# Design review: a minibinder against a Spirulina thioredoxin fold protein

The target was a thioredoxin fold domain-containing protein from Spirulina, possibly a single domain of it.

Target sequence: MMLQLQKWGCAIGLILSCWLLTLQTAQASSLAGLATLRSLAREAIPYTEALANGKPTVIEFYADWCTTCQGLAKTMQAIEQDYGDRVNFVMLNIDEPQWAPQIAANQVTGVPQLTFLDRQHQVQRQVVGAVPQAILAQMMVQLEDS

Starting minibinder: DEEEEESELSEQKLMMIFAYIKFVKAYESVDKDDETKRKLYFQFLKIKLKFIAQANFSKAEKKFFFKKVKEVIGDDDESKYLLKLIKKEFQ

Computed backbone of the complex, before any changes:
């Protein structure tokens, strides 16, 4: 059978099998990521309420077509579960024209972008792109202490 | 044949196209006397075009995008300039 210890034949067979598996895994991960992203957006606190309730705020600027946003969604969900009682989590879709003023005010040129606002609504940090969960958790601690 | 037609227009690219068209319609709806809002929306249409240009659109996706923009865009000088930018990005 072709699973012999011949390095070349075994490597070719494993590569083809990995491609089929990664295609299925990537498809399932992509659908789960988009679903999680949309769930976070539905559950997010409204922007105007976040500015009124005296908590620090994390704003995520995102789009549904943004694969990096989809990949970040699980991490953001975990962070929101840990900090959601003490920090507002706001999600602004850059494809909604109503947010054009906020997109301009936050100088959004890419997605995802995270903007960290203290209790006085002053920008403490802005980050573009995916952020590892451990690093994001450190940013959350710094935001709470600010 | 249906699989080949479906593979020419990816769902991600269609989401990007229709999102862009929604913003073009919003831009065209801005009061022409509200120069600040018109300038803001036009600047954002240029930024969004950069996302389109970077997404590796197929020939079919480029043709569809241009067609959909032409269906909703106005005929003033800024709108004509946007069409020129789209053509340039797709060369």
């Amino acid at each position: 059978m072709m699973l012999q210890l011949q390095k070349w034949g075994c490597a070719i067979g494993l590569i083809l099998s990995c491609w089929l598996l990664t295609l299925q895994t990537a498809q399932a991960s992509s659908l789960a990521g988009l679903a999680t992203l949309r769930s976070l957006a539905r559950e997010a606190i409204p922007y105007t309420e976040a500015l009124a309730n005296g908590k620090p705020t994390v704003i995520e600027f995102y789009a549904d077509w943004c694969t990096t946003c989809q990949g970040l969604a699980k991490t953001m969900q975990a962070i929101e579960q840990d900090y959601g009682d003490r920090v507002n989590f706001v999600m602004l879709n850059i494809d909604e024209p109503q947010w054009a003023p906020q997109i301009a005010a936050n100088q959004v040129t890419g997605v995802p972008q995270l903007t960290f606002l203290d209790r006085q609504h002053q920008v403490q940090r802005q980050v573009v792109g995916a952020v590892p969960q451990a690093i994001l958790a450190q940013m959350m601690v710094q935001l709470e202490d600010s | 044949d249906e699989e080949e037609e479906e593979s020419e227009l990816s769902e991600q690219k269609l989401m990007m196209i229709f999102a862009y068209i929604k913003f073009v319609k919003a831009y065209e709806s801005v009061d022409k006397d509200d120069e600040t809002k018109r300038k803001l929306y036009f600047q954002f249409l240029k930024i969004k075009l950069k996302f389109i240009a970077q997404a590796n659109f197929s020939k079919a996706e480029k043709k569809f995008f241009f067609k959909k923009v032409k269906e909703v865009i106005g005929d003033d000088d800024e709108s004509k300039y946007l069409l020129k930018l789209i053509k340039k990005e797709f060369q």

All structures here were generated by a model, and all binding effects were predicted from them rather than measured.

## The target's Trp65 and the Pro97–Pro101 stretch

Gln12→Glu weakened predicted binding relative to the starting design, which served as the running best. Gln12, on the binder's second helix, had rested against the target's Trp65 and hydrogen-bonded to its backbone. Glutamate kept the packing but lost the bond, probably because a carboxylate cannot donate hydrogen bonds as an amide does.

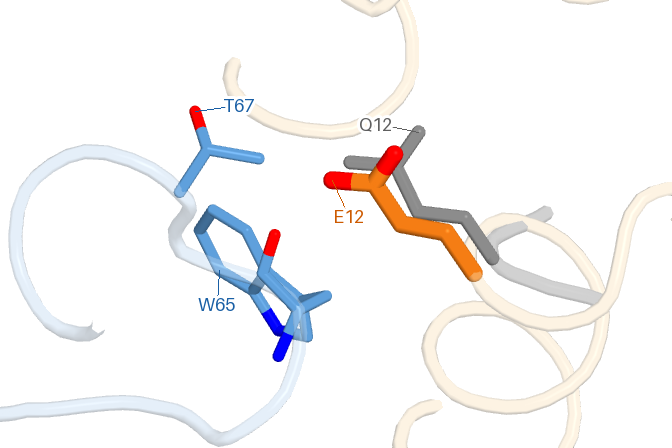
Gln12→Glu beside the target's Trp65 and Thr67, with the old side chain in gray, the new one in orange and target residues in blue. The close-ups each come from a single predicted structure, whose polar contacts are dashed; the text goes by what most predictions agree on, which may be fewer bonds.

The Leu40→Asn mutant was predicted to be severely impaired. Leu40, on the binder's third helix, had covered the target's Ala100 and Pro101. Asparagine only grazed these and Ala104, and the binder's Gln12 lost its packing against the target's Trp65. A shorter, polar side chain appeared poorly suited to this nonpolar helical surface.

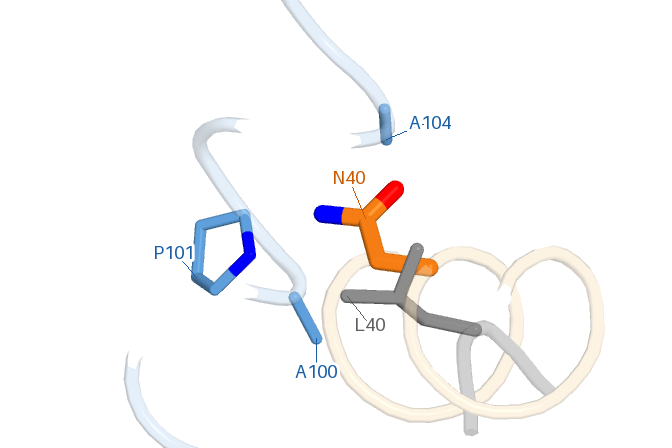
Leu40→Asn with the target's Ala100, Pro101 and Ala104.

With Tyr41→Arg, the binder was expected to bind far less strongly. Tyr41, also on the third helix, had lain against the target's Pro97 and Ala100 and hydrogen-bonded to the Pro97 backbone. The mutant could not be placed reliably on the target, so its contacts were unknown. A flexible, charged chain may have been a poor substitute for a ring against proline.

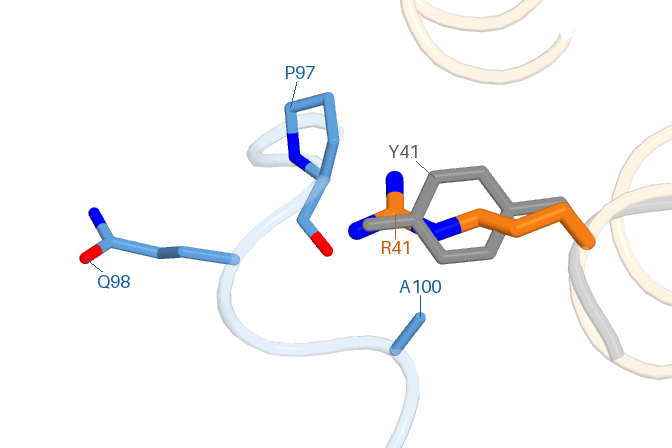
Tyr41→Arg, laid onto the earlier design's pose, with the target's Pro97, Gln98 and Ala100.

Met15→Gln amounted to a large downgrade in predicted binding. From the second helix, Met15 had packed against the target's Asp64 and Trp65, whereas glutamine merely brushed Trp65. The binder's Tyr41 also lost its packing with the target's Pro97. The two side chains are similar in length, which suggested that methionine's nonpolar character mattered.

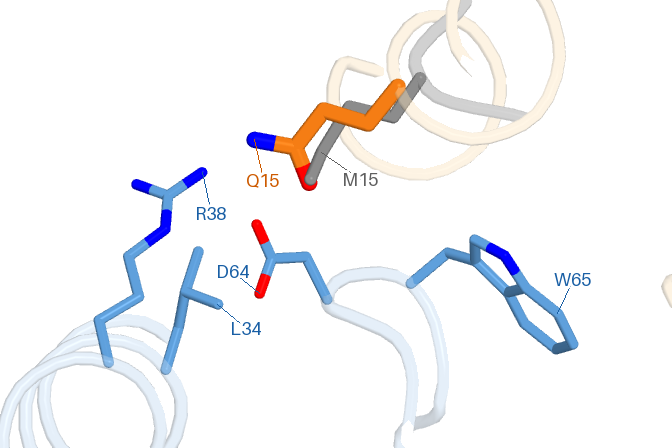
Met15→Gln with the target's Leu34, Arg38, Asp64 and Trp65.

After Met15→Gly, the model suggested looser binding than for the running best. Without a side chain, the position lost the target's Asp64 and scarcely reached Trp65, while the binder's Tyr41 came away from the target's Ala100. Glycine also tends to destabilize helices. The contacts did not explain why it cost less than glutamine.

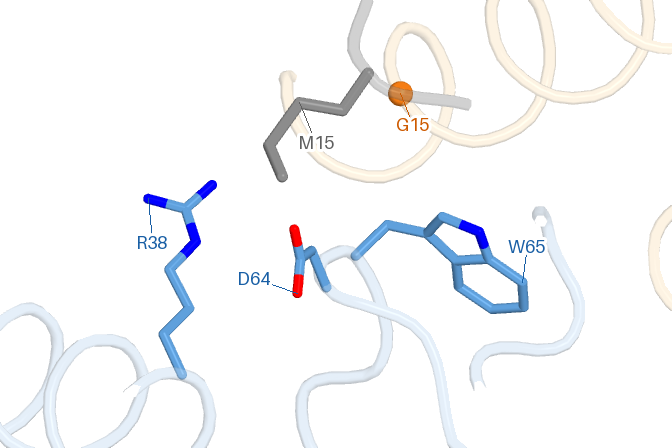
Met15→Gly with the target's Arg38, Asp64 and Trp65.

Set against the running best, Leu40→Phe came out worse in the prediction. The ring kept leucine's contact with the target's Pro101 but gave up Ala100. Being nonpolar was apparently not enough here, and leucine's branched tip may have fitted the surface better than a broad, flat ring.

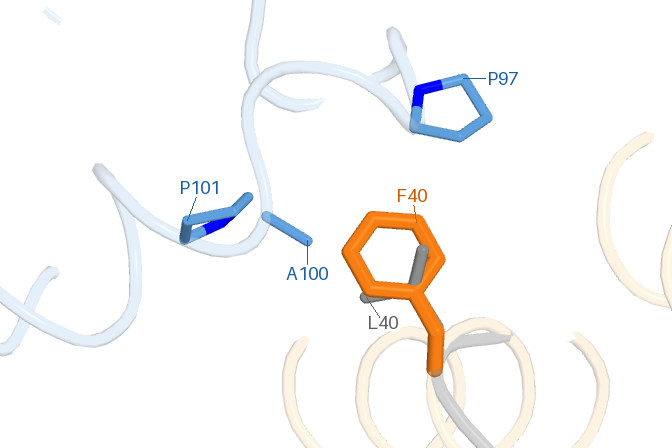
Leu40→Phe, with the old binder laid onto the new pose, near the target's Pro97, Ala100 and Pro101.

## Around the target's acidic Asp95–Glu96 loop

Lys22→Leu reduced the computed binding strength. Lys22, on the binder's second helix, had formed a salt bridge with the target's Glu96. Leucine made no lasting contact with the target, presumably because it had neither the charge nor the reach to engage that carboxylate.

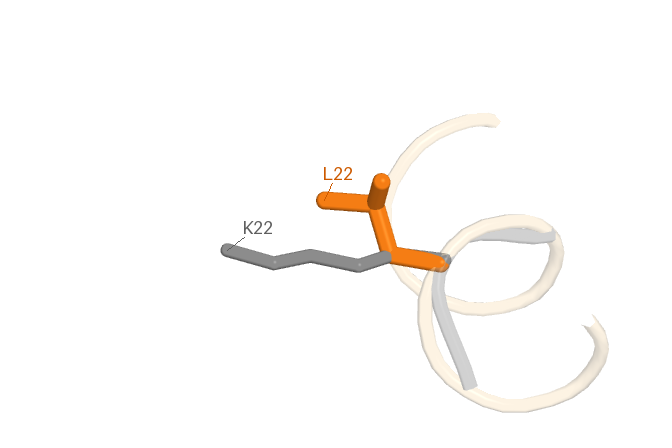
Lys22→Leu, with the old binder laid onto the new pose and no target residue close enough to be drawn.

The Tyr41→Trp mutant was impaired in predicted binding. Tryptophan still lay on the target's Pro97 but lost tyrosine's backbone hydrogen bond and its contact with Ala100. The binder's Phe23 picked up the target's Asp95, while the binder's Ala26 and Phe44 lost the target's Pro97 and Ile94, respectively. The larger ring seemed to disturb the surrounding fit.

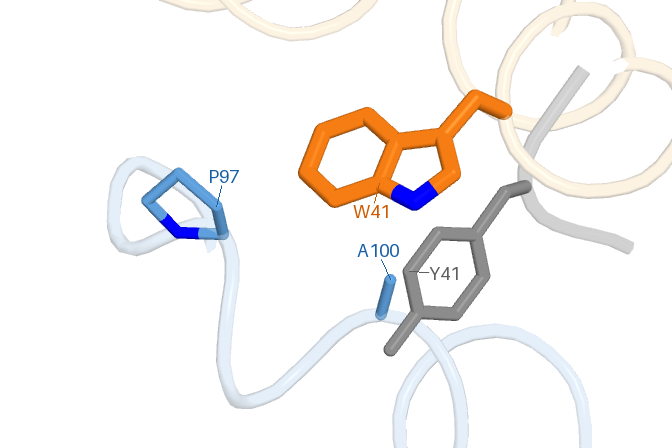
Tyr41→Trp with the target's Pro97 and Ala100.

A binder carrying Lys48→Tyr was predicted to bind much less strongly. Lys48, on the third helix, had made a salt bridge with the target's Asp95. Tyrosine instead hydrogen-bonded to the target's Trp65 and Asp95 and packed against Ile94, and the binder's Phe23 gained contact with the target's Glu96. The added contacts apparently could not replace a positive charge beside this acidic loop.

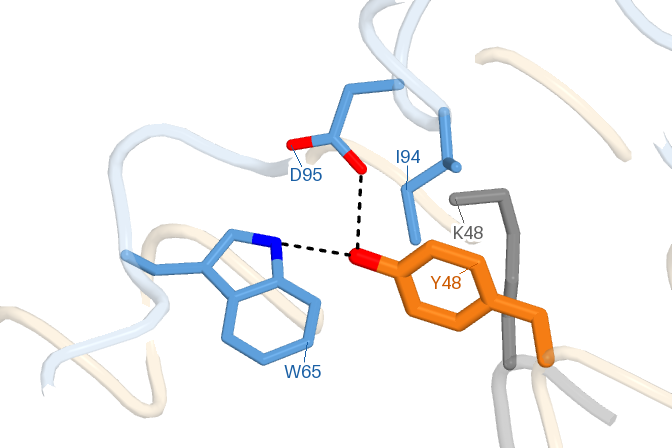
Lys48→Tyr with the target's Trp65, Ile94 and Asp95.

Lys22→Ala registered as a major downgrade to modelled binding. Like leucine, alanine gave up the salt bridge to the target's Glu96 and found no stable contact in its place. Both results pointed to a need for the charge, although the contacts did not show why alanine cost more.

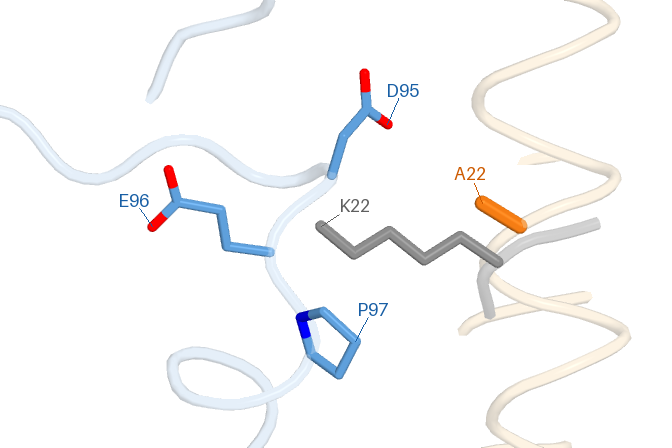
Lys22→Ala with the target's Asp95, Glu96 and Pro97.

After Lys48→Ser, the binder was expected to bind far more loosely. No dependable pose emerged, so new contacts could not be assigned. Serine is short and neutral and cannot reproduce the salt bridge to the target's Asp95, a loss it shared with tyrosine and a plausible reason for both outcomes.

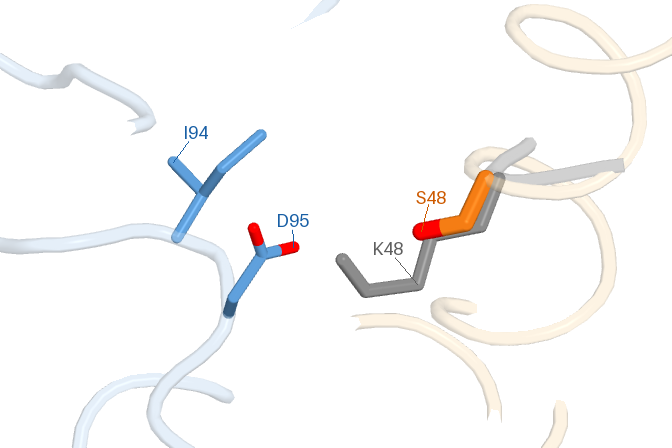
Lys48→Ser with the target's Ile94 and Asp95.

## The nonpolar patches facing the binder's two helices

Compared with the running best, Ile47→Val was predicted to bind better, and it was carried forward. Ile47, on the binder's third helix, had made no consistent contact with the target, and valine only brushed the target's Val108. So faint a contact did not explain the gain, though removing a methyl group may have eased the local fit.

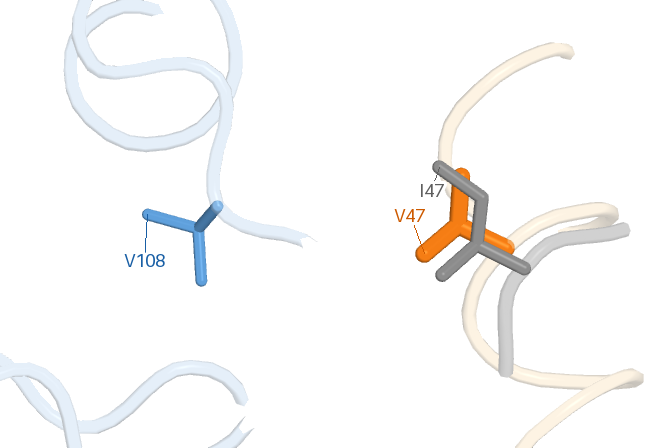
Ile47→Val with the target's Val108.

Met15→Ile weakened predicted binding relative to the new running best. Isoleucine kept methionine's packing on the target's Trp65 but lost Asp64, as glutamine and glycine had. Taken together, these mutants suggested that the position needed a side chain that was both nonpolar and long enough to span the two target residues.

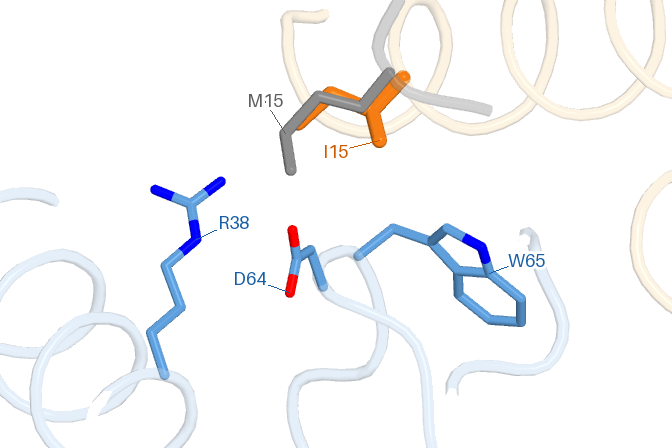
Met15→Ile with the target's Arg38, Asp64 and Trp65.

The Phe44→Ser mutant was greatly improved in predicted binding and became the running best. Phe44, on the third helix, had packed against the target's Ile94 and Ile103, whereas serine only skimmed Ala100 and Ile103. The binder's Phe23 gained the target's Asp95, and the binder's Leu40 lost the target's Ala100. These contacts did not readily account for the gain. The ring may have crowded the interface, but no other replacement was tried to separate size from polarity.

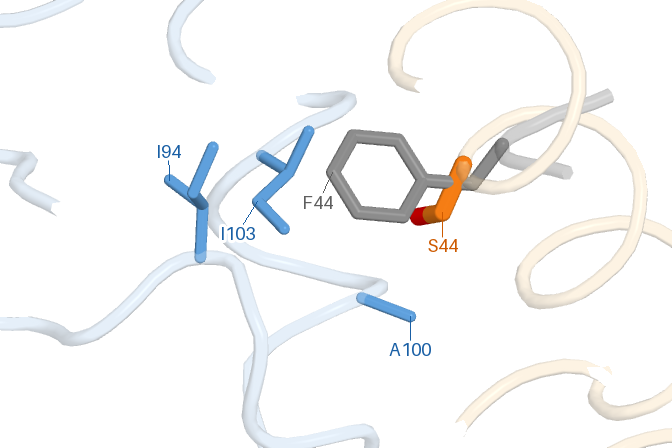
Phe44→Ser with the target's Ile94, Ala100 and Ile103.

With Phe23→Tyr, the binder was predicted to bind about as strongly as before, and the running best was retained. On the second helix, both rings lay against the target's Asp95 and Pro97. The added hydroxyl made no new bond to the target and seemed simply to be tolerated.

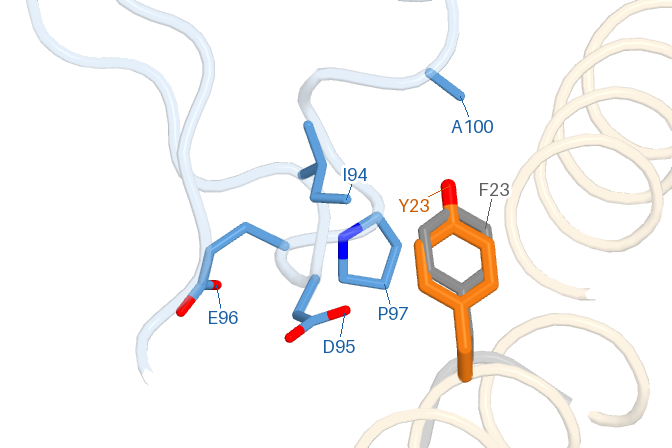
Phe23→Tyr with the target's Ile94, Asp95, Glu96, Pro97 and Ala100.

Leu40→Ala counted as a downgrade in computed binding. Leucine had still been packing on the target's Pro101, but alanine made only glancing contact with it and Ala100. The binder's Phe23 gained the target's Ala100, and the binder's Tyr41 recovered its hydrogen bond to the target's Pro97 backbone, without offsetting the loss. Alongside asparagine and phenylalanine, this suggested a preference for a medium-sized aliphatic side chain.

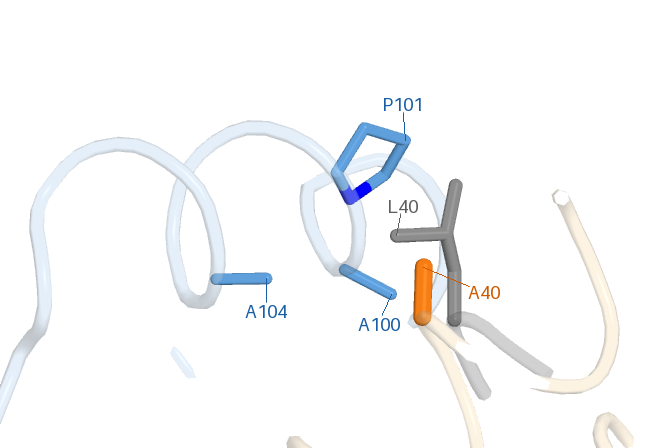
Leu40→Ala with the target's Ala100, Pro101 and Ala104.

After Phe23→Ile, predicted binding was looser. Isoleucine touched the same target residues as the ring, Asp95 and Pro97, but the binder's Lys48 traded its salt bridge with Asp95 for packing on the target's Ile94. Since tyrosine had been tolerated, an aromatic ring here may have helped hold the arrangement that supported the bridge.

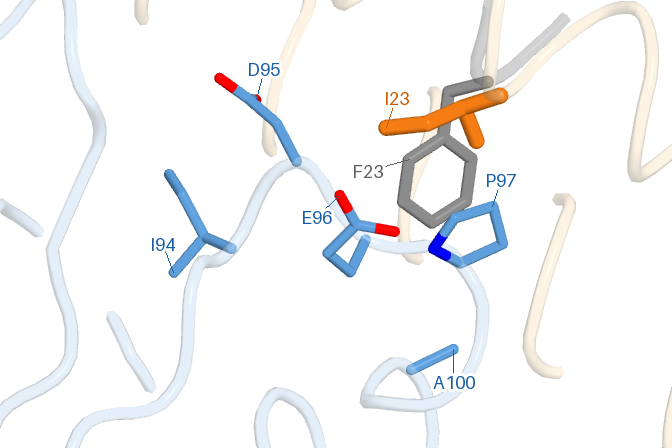
Phe23→Ile with the target's Ile94, Asp95, Glu96, Pro97 and Ala100.

Against the running best, Phe51→Ile came out better in the prediction, and the mutation was kept. Phe51, on the third helix, had contacted the target's Trp65, Ile94, Thr109 and Gly110. Isoleucine retained only Thr109 and Gly110, while the neighbouring binder residue Ile52 took up packing on Trp65. The smaller side chain may have let the helix settle more comfortably against these loops.

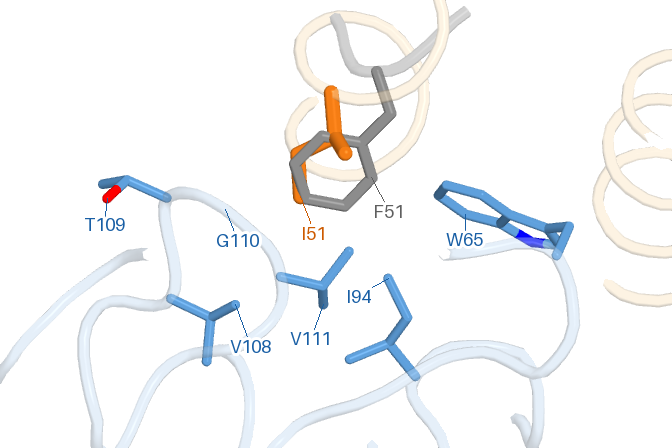
Phe51→Ile with the target's Trp65, Ile94, Val108, Thr109, Gly110 and Val111.

Tyr41→Ile lowered the predicted binding strength. Tyrosine had been packing on the target's Pro97 and Ala100, while isoleucine just grazed Ala100. The binder's Phe23 gained the target's Ile94 and Glu96, but the binder's Ile52 lost the target's Trp65. With arginine and tryptophan also disfavored, a tyrosine-sized ring appeared to fit best. Its hydrogen bond was absent from the running best, so packing was probably the steadier contribution.

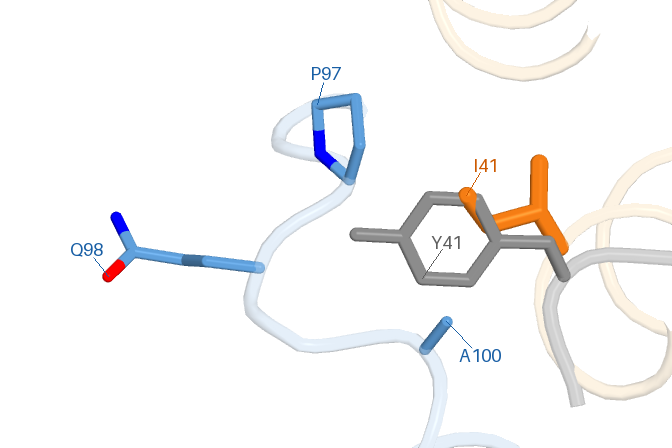
Tyr41→Ile with the target's Pro97, Gln98 and Ala100.

## The resulting interface

The best design combined Phe44→Ser + Ile47→Val + Phe51→Ile, each a change to a smaller side chain on the third helix. It was predicted to bind far better than the starting design, and its interface was modelled with confidence.

Final sequence: DEEEEESELSEQKLMMIFAYIKFVKAYESVDKDDETKRKLYFQSLKVKLKIIAQANFSKAEKKFFFKKVKEVIGDDDESKYLLKLIKKEFQ

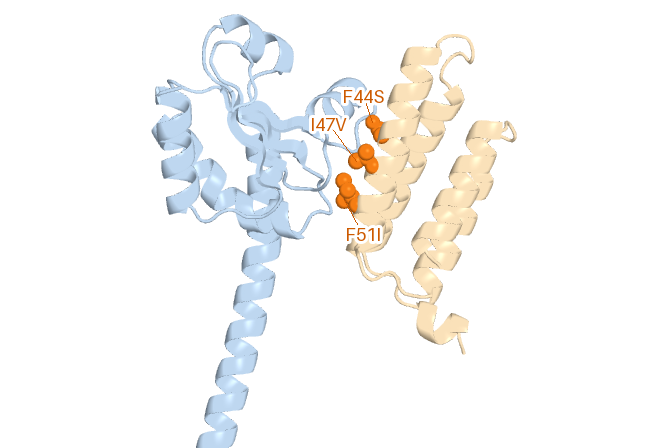
The whole final complex, with the target in pale blue, the binder in pale orange and the side chains that differ from the start as orange spheres.

## What the target wanted from a binder

Around the target's Trp65, the predictions favored a hydrogen-bond donor at binder position 12, supplied by glutamine, and a long nonpolar methionine at 15 that also reached the target's Asp64. The binder's Met16 and Ile52 completed that patch, though neither was varied.

At the acidic loop, they favored lysine at binder positions 22 and 48, paired with the target's Glu96 and Asp95, respectively. Along the target's Asp95–Pro101 stretch, they preferred phenylalanine or tyrosine at binder position 23, tyrosine at 41 and leucine at 40. The binder's untested Ala19 and Ala26 also packed there.

Facing the target's Ile103 and its Val108–Gly110 loop, the predictions favored less bulk: serine at binder position 44, valine at 47 and isoleucine at 51. They argued against neutralizing either lysine, putting polar amides at 15 or 40, or departing from the side-chain sizes at 40 and 41. Extra contacts alone were a poor guide, since a mutant could gain them and still lose predicted affinity when a salt bridge was sacrificed.